Changes to a minibinder against an ArsR family regulator

The target is an ArsR family transcriptional regulator from Methanocorpusculum labreanum.

Target sequence: MTRSDRSSTFPTALSNEKRIAAAAAFPDTNAMSDPETIFKACGDTTRLRILALLQGNELCVCEIEAALSLSQPNASRSLTILKNAGIIQSRKQAQWTYYKISDDFAAAFPDLSKALEKICAGLPTTNADKALLQKLREMHSSTPCDES

Starting binder sequence: QMSIEEQREMLERQMAIMLIGLDHPRRYGRISDEEYERRTREVRERYSRKFRKLDREAREEAEAQQ

Predicted structure:
């Protein structure tokens, strides 16, 4: 009987510790998606525009809806597809959900992540989308220097 | 961690952001007037529900403090 935590065997590349750590950090179904799911998730203009806005940013759903003129169902569906593919991750604060490029995705697929960043920068819509997002955030970011 | 009042302020700002975001594509002809009105109505209805939910929470919090 062979336990997967023995460090001396070549089959330990399937180490339970990596799978357990990944599950514990992200206790949902998007820990590591296969390549087909990843490429299918990127094969949509709207989802690429979302990814372009998320490069270097964490955005709430309303900012994504407003910047891209998406309906609520379309935005929600697009974000779910990207999240299930493991490309983006979410967090909740009060009643709001925020999205960013997944740290695990960028670590697992660094070359693909860099390629997506370049593709997103080159989209014909990116400059206009980012300009509108910046305008919206200037109106939204009224949090002053805090008096603690 | 956000107070009820802080949550209300956030909802007001988010509704404004949504409405401003719809005005931009209408101005440049990317959505029709009919689509603009439909989306604007949806935004106002969505946030109206969120404000009512928050108002209920405020009343429950006030009652719990009595």
């Amino acid at each position: 009987m062979t336990r997967s935590d023995r460090s001396s065997t070549f089959p330990t590349a399937l180490s339970n510790e990596k799978r357990i750590a990944a599950a514990a950090a992200f206790p949902d179904t998007n820990a590591m998606s296969d390549p087909e799911t990843i490429f299918k998730a990127c094969g949509d203009t709207t989802r690429l525009r979302i990814l372009a806005l998320l490069q270097g940013n964490e955005l709430c759903v309303c900012e994504i809806e407003a910047a891209l003129s998406l309906s609520q169902p379309n935005a929600s569906r697009s974000l779910t597809i990207l999240k299930n593919a493991g490309i983006i991750q979410s967090r909740k604060q009060a009643q709001w959900t925020y999205y960013k490029i997944s740290d695990d995705f960028a670590a697992a697929f660094p070359d693909l992540s860099k390629a997506l960043e370049k593709i997103c920068a080159g989209l014909p819509t990116t400059n206009a989308d980012k300009a509108l997002l910046q305008k919206l955030r200037e109106m939204h970011s009224s949090t002053p220097c805090d008096e603690s | 961690q956000m107070s009820i009042e802080e949550q209300r302020e956030m909802l007001e700002r988010q509704m404004a952001i949504m409405l401003i975001g719809l005005d931009h594509p209408r101005r440049y002809g990317r959505i029709s007037d009919e689509e603009y009105e439909r989306r604007t109505r949806e935004v106002r209805e969505r946030y109206s529900r969120k404000f009512r939910k928050l108002d209920r929470e405020a009343r429950e919090e006030a009652e719990a403090q009595q």

All structures and binding effects here are computational predictions, not experimental measurements.

1. We begin with L11→I, Q14→N and D55→E. On the binder's first helix, L11 rests against target W96, while Q14 hydrogen-bonds to that tryptophan and touches target C62; D55 has no stable partner. These changes leave predicted affinity about the same, so the starting design remains the running best. I11 and N14 keep the packing, but the shorter amide loses the hydrogen bond. Gains elsewhere, including a salt bridge from binder R13 to target E63, may offset the losses.

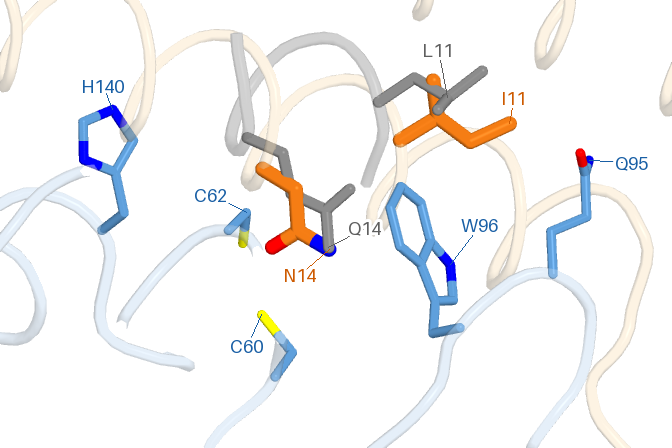
Q14→N and L11→I near target C62 and W96, with old side chains gray, new ones orange and target residues blue. Each close-up shows one of several predicted models, with close polar atoms joined by dashes; only those that persist from model to model count as bonds in the text.

2. Next come Q14→T, I17→D and E42→A. Q14 meets target C62 and W96, I17 lies against target L136, and E42 grazes target Q72. Our model estimates that the changes greatly diminish binding, and it finds no reliable placement for the binder. I suspect the cost of burying a carboxylate beside a leucine, though D17 is not tested alone.

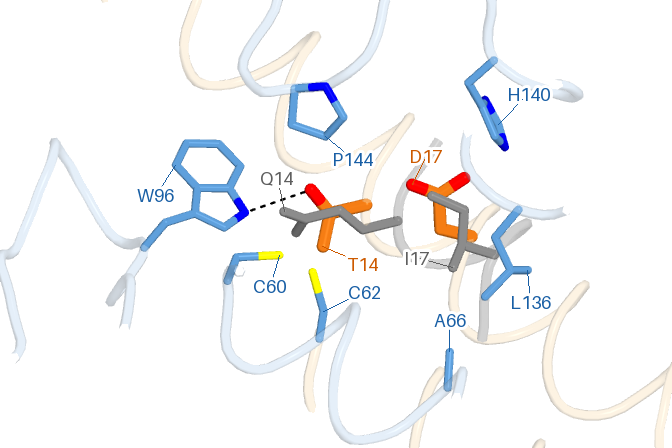
Q14→T and I17→D with target C62, W96 and L136.

3. This design combines I17→K, G21→P and E42→A. I17 contacts target L136, G21 sits lightly against target A66, S69 and L136, and E42 skims target Q72. The result is probably far looser than the running best, with no convincing complex. Lysine brings charge to a greasy contact, and proline, lacking a backbone NH, could distort the first helix.

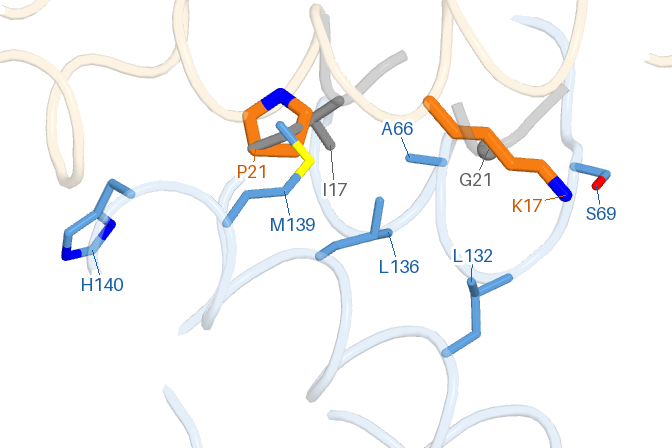
I17→K and G21→P with target A66, S69 and L136.

4. I17→S replaces the partner of target L136, and R39→M replaces an arginine hydrogen-bonded to the backbone of target S69. Together they sharply decrease the binder's predicted affinity, and no dependable structure emerges. Serine offers little hydrophobic surface and methionine's side chain cannot donate that bond, so either could be responsible.

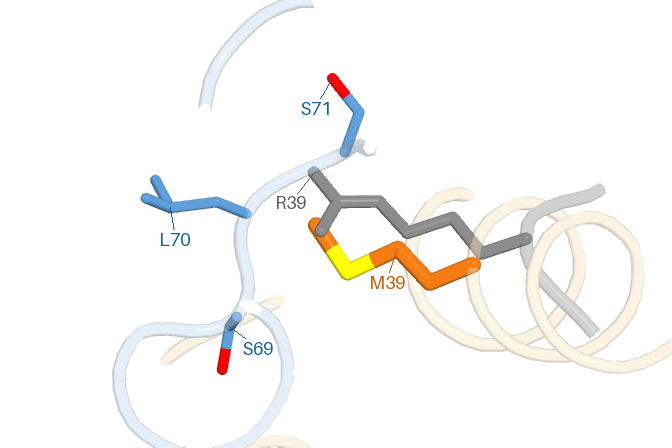
R39→M beside target S69, L70 and S71.

5. Here we have Q14→N, I20→H and P25→A. Q14 engages target C62 and W96, I20 lies across target L136 and M139, and P25 meets target S69. Our model estimates that the combination boosts binding, making it the running best. H20 keeps M139 and adds a hydrogen bond to target H140, while N14 retains only C62 and A25 just brushes S69. The new bond is a plausible cause, particularly as Q14→N brought no net gain in design 1, but it is not isolated.

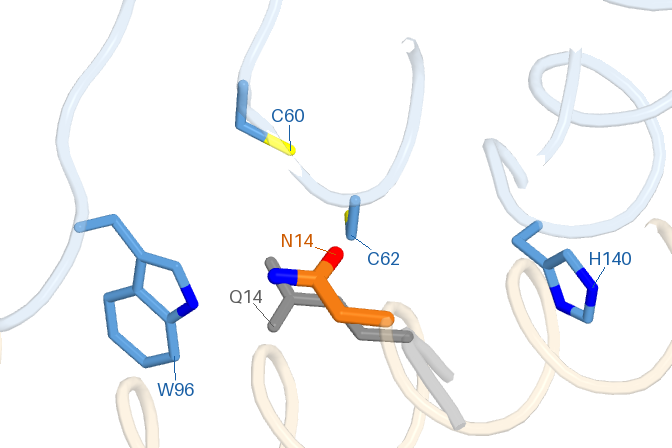
Q14→N with target C60, C62 and W96.

6. M10→I and L11→F alter two residues lying against target W96, while R39→K alters the one that bonds to the backbone of target S69 and touches S71. This design is probably much looser than the running best and cannot be placed reliably. Reshaped side chains may fit the tryptophan poorly, or lysine may fail to replace arginine's longer reach.

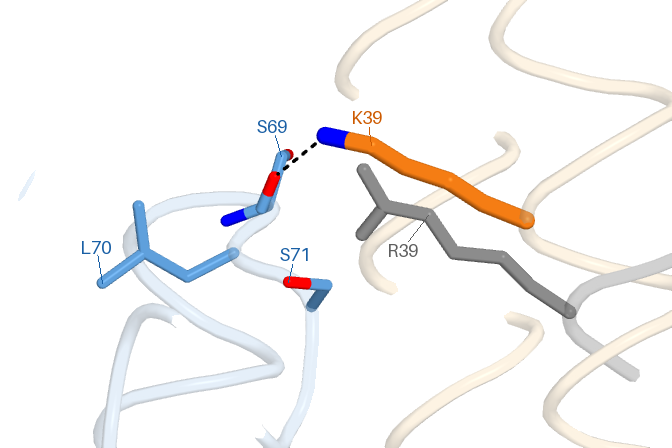
R39→K beside target S69, L70 and S71.

7. Now take R13→K and R46→K. R13 forms a salt bridge with target E63 and bonds to the backbone of target H140; R46 pairs with target E65 and bonds to Q72. The changes decrease the binder's predicted affinity. Both salt bridges go: K13 only leans on H140, and K46 hardly reaches its partners. Binder H20 also loses its hydrogen bond. Charge is conserved, so arginine's length and forked head seem to matter at one or both sites.

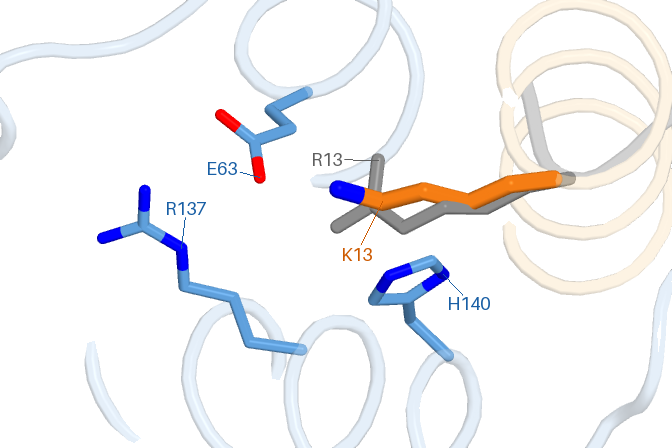
R13→K with target E63, R137 and H140.

8. L11→K changes a neighbor of target W96, and R30→M changes a loop residue hydrogen-bonded to target S69. Our model estimates a large loss of binding and gives no trustworthy arrangement. A charge may be unwelcome where leucine covered the ring, though giving up the loop's hydrogen bond could also count.

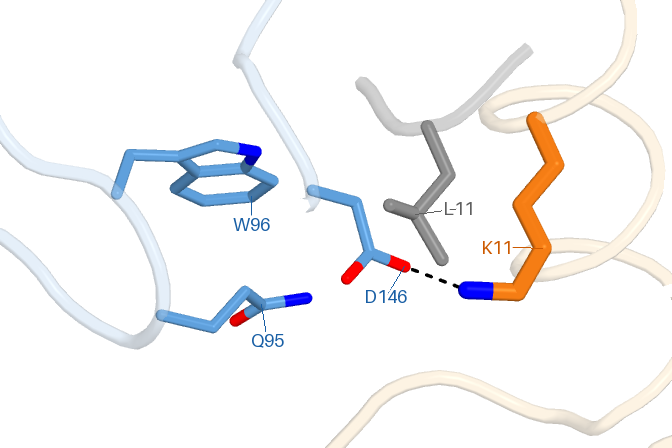
L11→K near target Q95 and W96.

9. The changes are E9→K, A16→G and F51→R. Neither E9 nor F51 holds a lasting contact, and A16 only skims target H140. This design is probably tighter than the running best and takes its place. K9 grazes target T143 and P144, G16 stays near H140, and R51 finds no partner. Binder K50 now meets target Q95 and makes a backbone hydrogen bond to it, so the benefit may be indirect, through how the second helix settles.

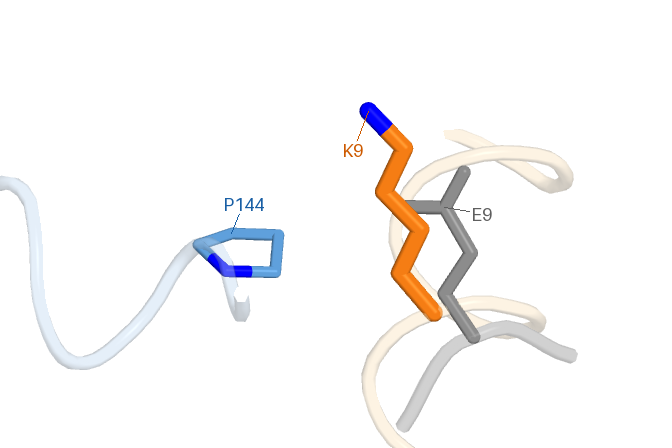
E9→K near target P144.

10. On the second helix come Y47→L and L54→F. Y47 lightly touches target C62 and W96, and L54 does the same with target Q95. The pair greatly decreases predicted affinity. F54 sits more fully against Q95, but L47 has no stable contact, binder K50 loses its bond to Q95, and binder M18 leaves target E65. Perhaps the redistributed bulk shifts the helices on the target.

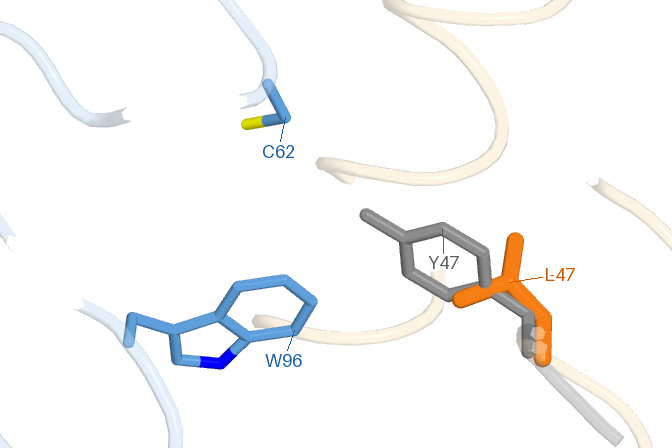
Y47→L with target C62 and W96.

11. This design carries G21→L, R30→Y and Y47→H. G21 is close to target A66 and L136, R30 bonds to target S69, and Y47 brushes target C62 and W96. Our model estimates that binding falls steeply, and the binder's position becomes uncertain. There may be no room for leucine at 21, although either of the other changes could contribute.

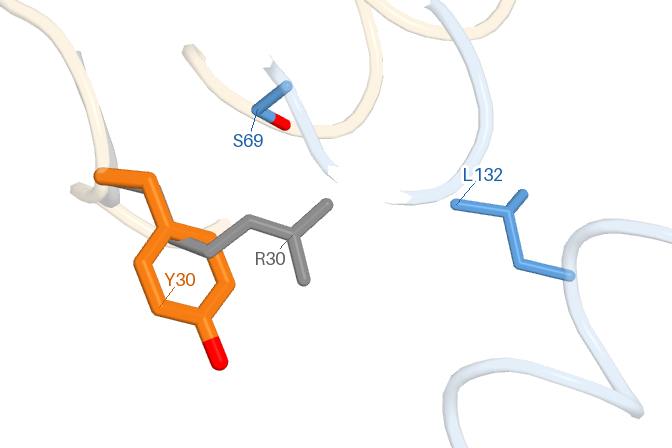
R30→Y near target S69 and L132, with the variant overlaid on the earlier design's pose.

12. L11→V and L54→V shorten one leucine resting on target W96 and another just reaching target Q95. The design is probably tighter than the running best, and both changes are carried forward. The valines keep the same partners, so the contacts do not explain the gain.

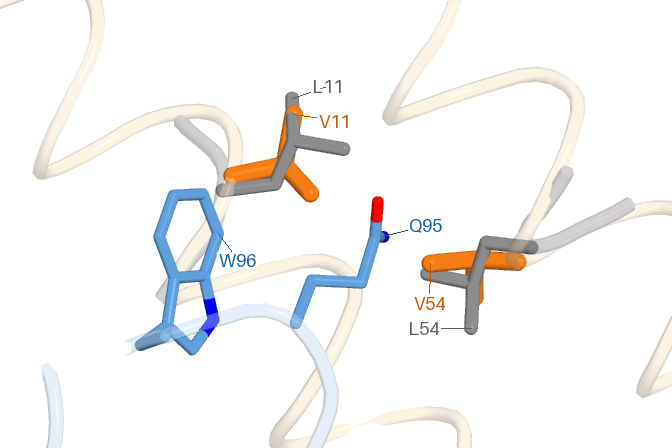
L11→V and L54→V with target Q95 and W96.

13. E61→R and E63→A change two glutamates near the binder's C-terminus, neither in regular contact with the target. Predicted affinity is essentially unaltered, and the running best stands. The new residues find no partners either, so this stretch is probably too remote for its charge to matter much.

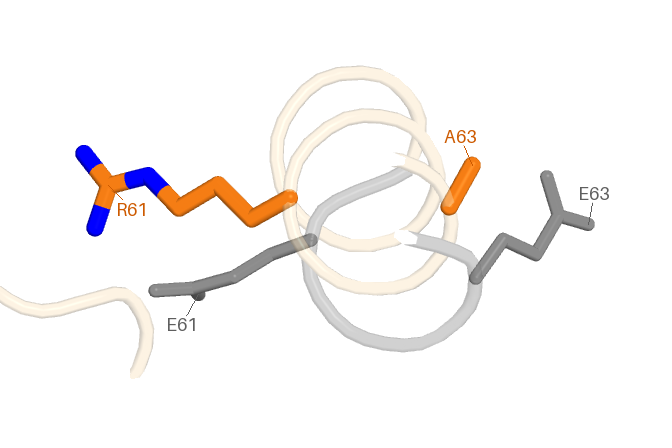
Binder changes E61→R and E63→A, with no target residue close enough to draw.

14. Next are R13→W, R39→K and K53→R. R13 pairs with target E63, R39 now bonds to the backbone of target L70, and K53 lies along target Q95. Our model estimates that binding is greatly diminished. W13 touches target E63 and H140 but cannot form the salt bridge, K39 disengages, and R53 keeps Q95. Binder Y47 and K50 also come off target W96. Losing the two arginines' polar contacts seems the likeliest cause.

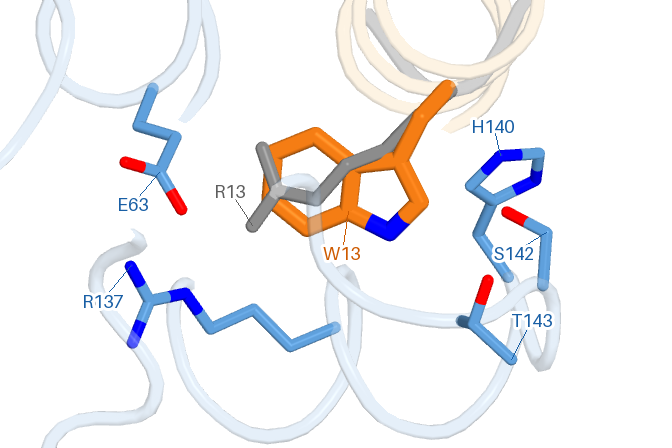
R13→W near target E63, R137 and H140, with the old binder overlaid on the new pose.

15. R13→Y, G16→L and G21→Q all fall on the first helix. R13 bridges to target E63, G16 grazes target H140, and G21 grazes target A66 and L136. The design is probably far looser than the running best, with no credible bound structure. Tyrosine lacks the charge for the bridge, and larger residues replacing the glycines may hold the helix away.

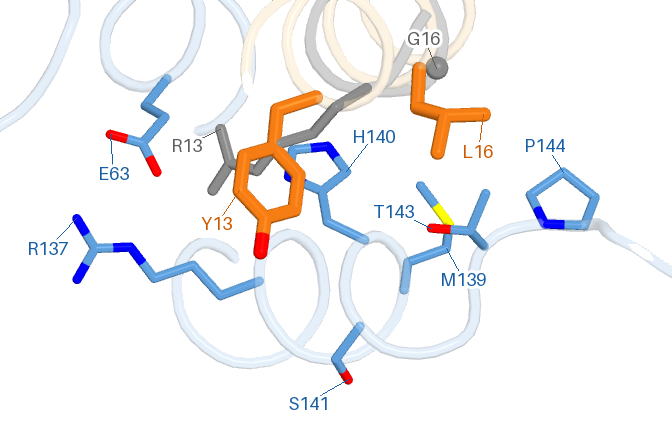
R13→Y and G16→L with target E63, M139 and H140.

16. D55→E and E60→R affect second-helix residues with no persistent target contacts. They make no appreciable difference to predicted affinity and are not kept. Both replacements also stay clear of the target, which likely accounts for the indifference.

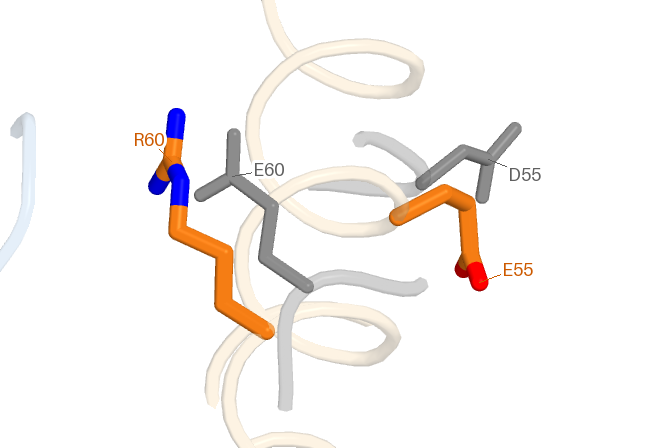
D55→E and E60→R, with no target residue near enough to show.

17. M2→F and M18→F replace methionines touching target Q93 and target C62 and E65, respectively. Our model estimates that they diminish binding severely. The phenylalanines keep those partners, so the contacts offer no explanation. My guess is that a rigid ring fits less comfortably than a flexible chain, especially at 18.

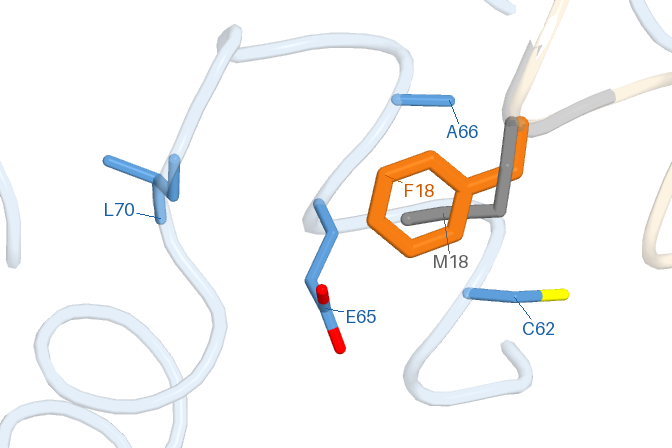
M18→F with target C62, E65, A66 and L70.

18. M10→K and V11→Y change adjacent residues that both lean on target W96. The result is probably much looser than the running best. Both still touch W96, and K10 and Y11 add hydrogen bonds to target Y98 and Q95, respectively. However, binder N14 and Y47 leave W96 as binder M2 and Q7 take it up. The new bonds may not repay the rearranged packing and the cost of stripping water from polar groups.

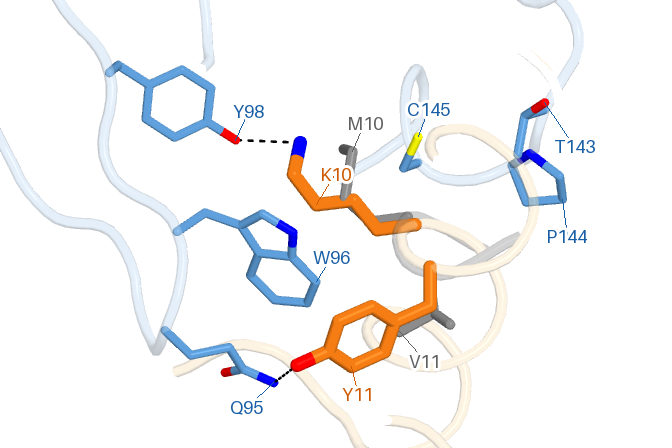
M10→K and V11→Y with target Q95, W96 and Y98.

19. R13→P replaces the salt-bridge partner of target E63, and K53→W replaces a lysine lying against target Q95. The changes greatly decrease predicted affinity, leaving no well-defined complex. Proline cannot make the bridge and probably disrupts the helix, though the bulky tryptophan may share the blame.

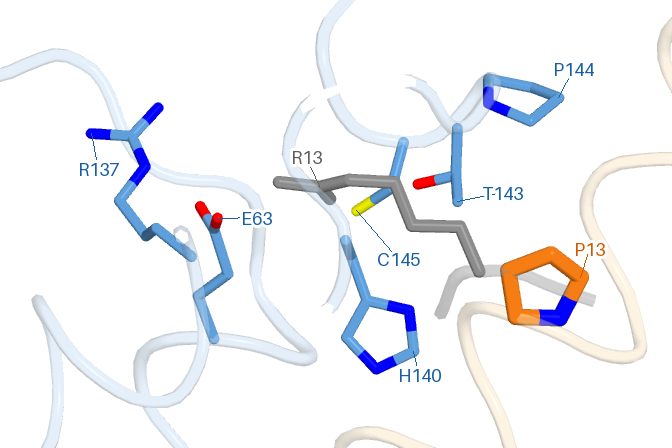
R13→P with target E63, R137 and H140.

The best overall is design 12, which carries E9→K, L11→V, Q14→N, A16→G, I20→H, P25→A, F51→R and L54→V. It is predicted to bind far better than the start, with a confidently modelled interface.

Final binder sequence: QMSIEEQRKMVERNMGIMLHGLDHARRYGRISDEEYERRTREVRERYSRKRRKVDREAREEAEAQQ

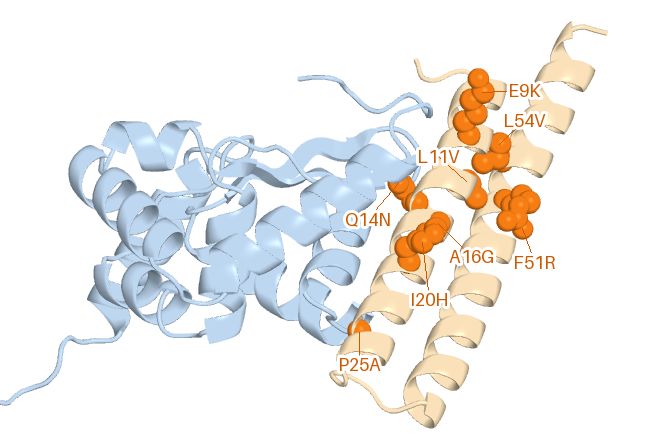
The whole final complex, with the target pale blue, the binder pale orange and side chains that differ from the start as orange spheres.

What does this target want? Since the changes came in groups, preferences at single positions are inferences. The predictions favor modest aliphatic side chains around target W96: methionine at binder position 10 and valine, leucine or isoleucine at 11, supported by binder N14 and Y47. Further along, they favor hydrophobic I17 against target L136, flexible M18 against target C62 and E65, and H20 against target L136 and M139. Small residues seem to suit binder positions 16 and 21.

For polar contacts, the predictions favor arginine at binder positions 13 and 46, pairing with target E63 and E65, and at 39, reaching the target backbone around S69 and L70. Binder K50 and K53 hold target Q95, while the charge changes near the binder's C-terminus make little difference. The predictions argue against lysine in place of those arginines, polar or charged residues at 17, aromatic or charged residues at 11, a ring at 18, and proline at 13 or 21.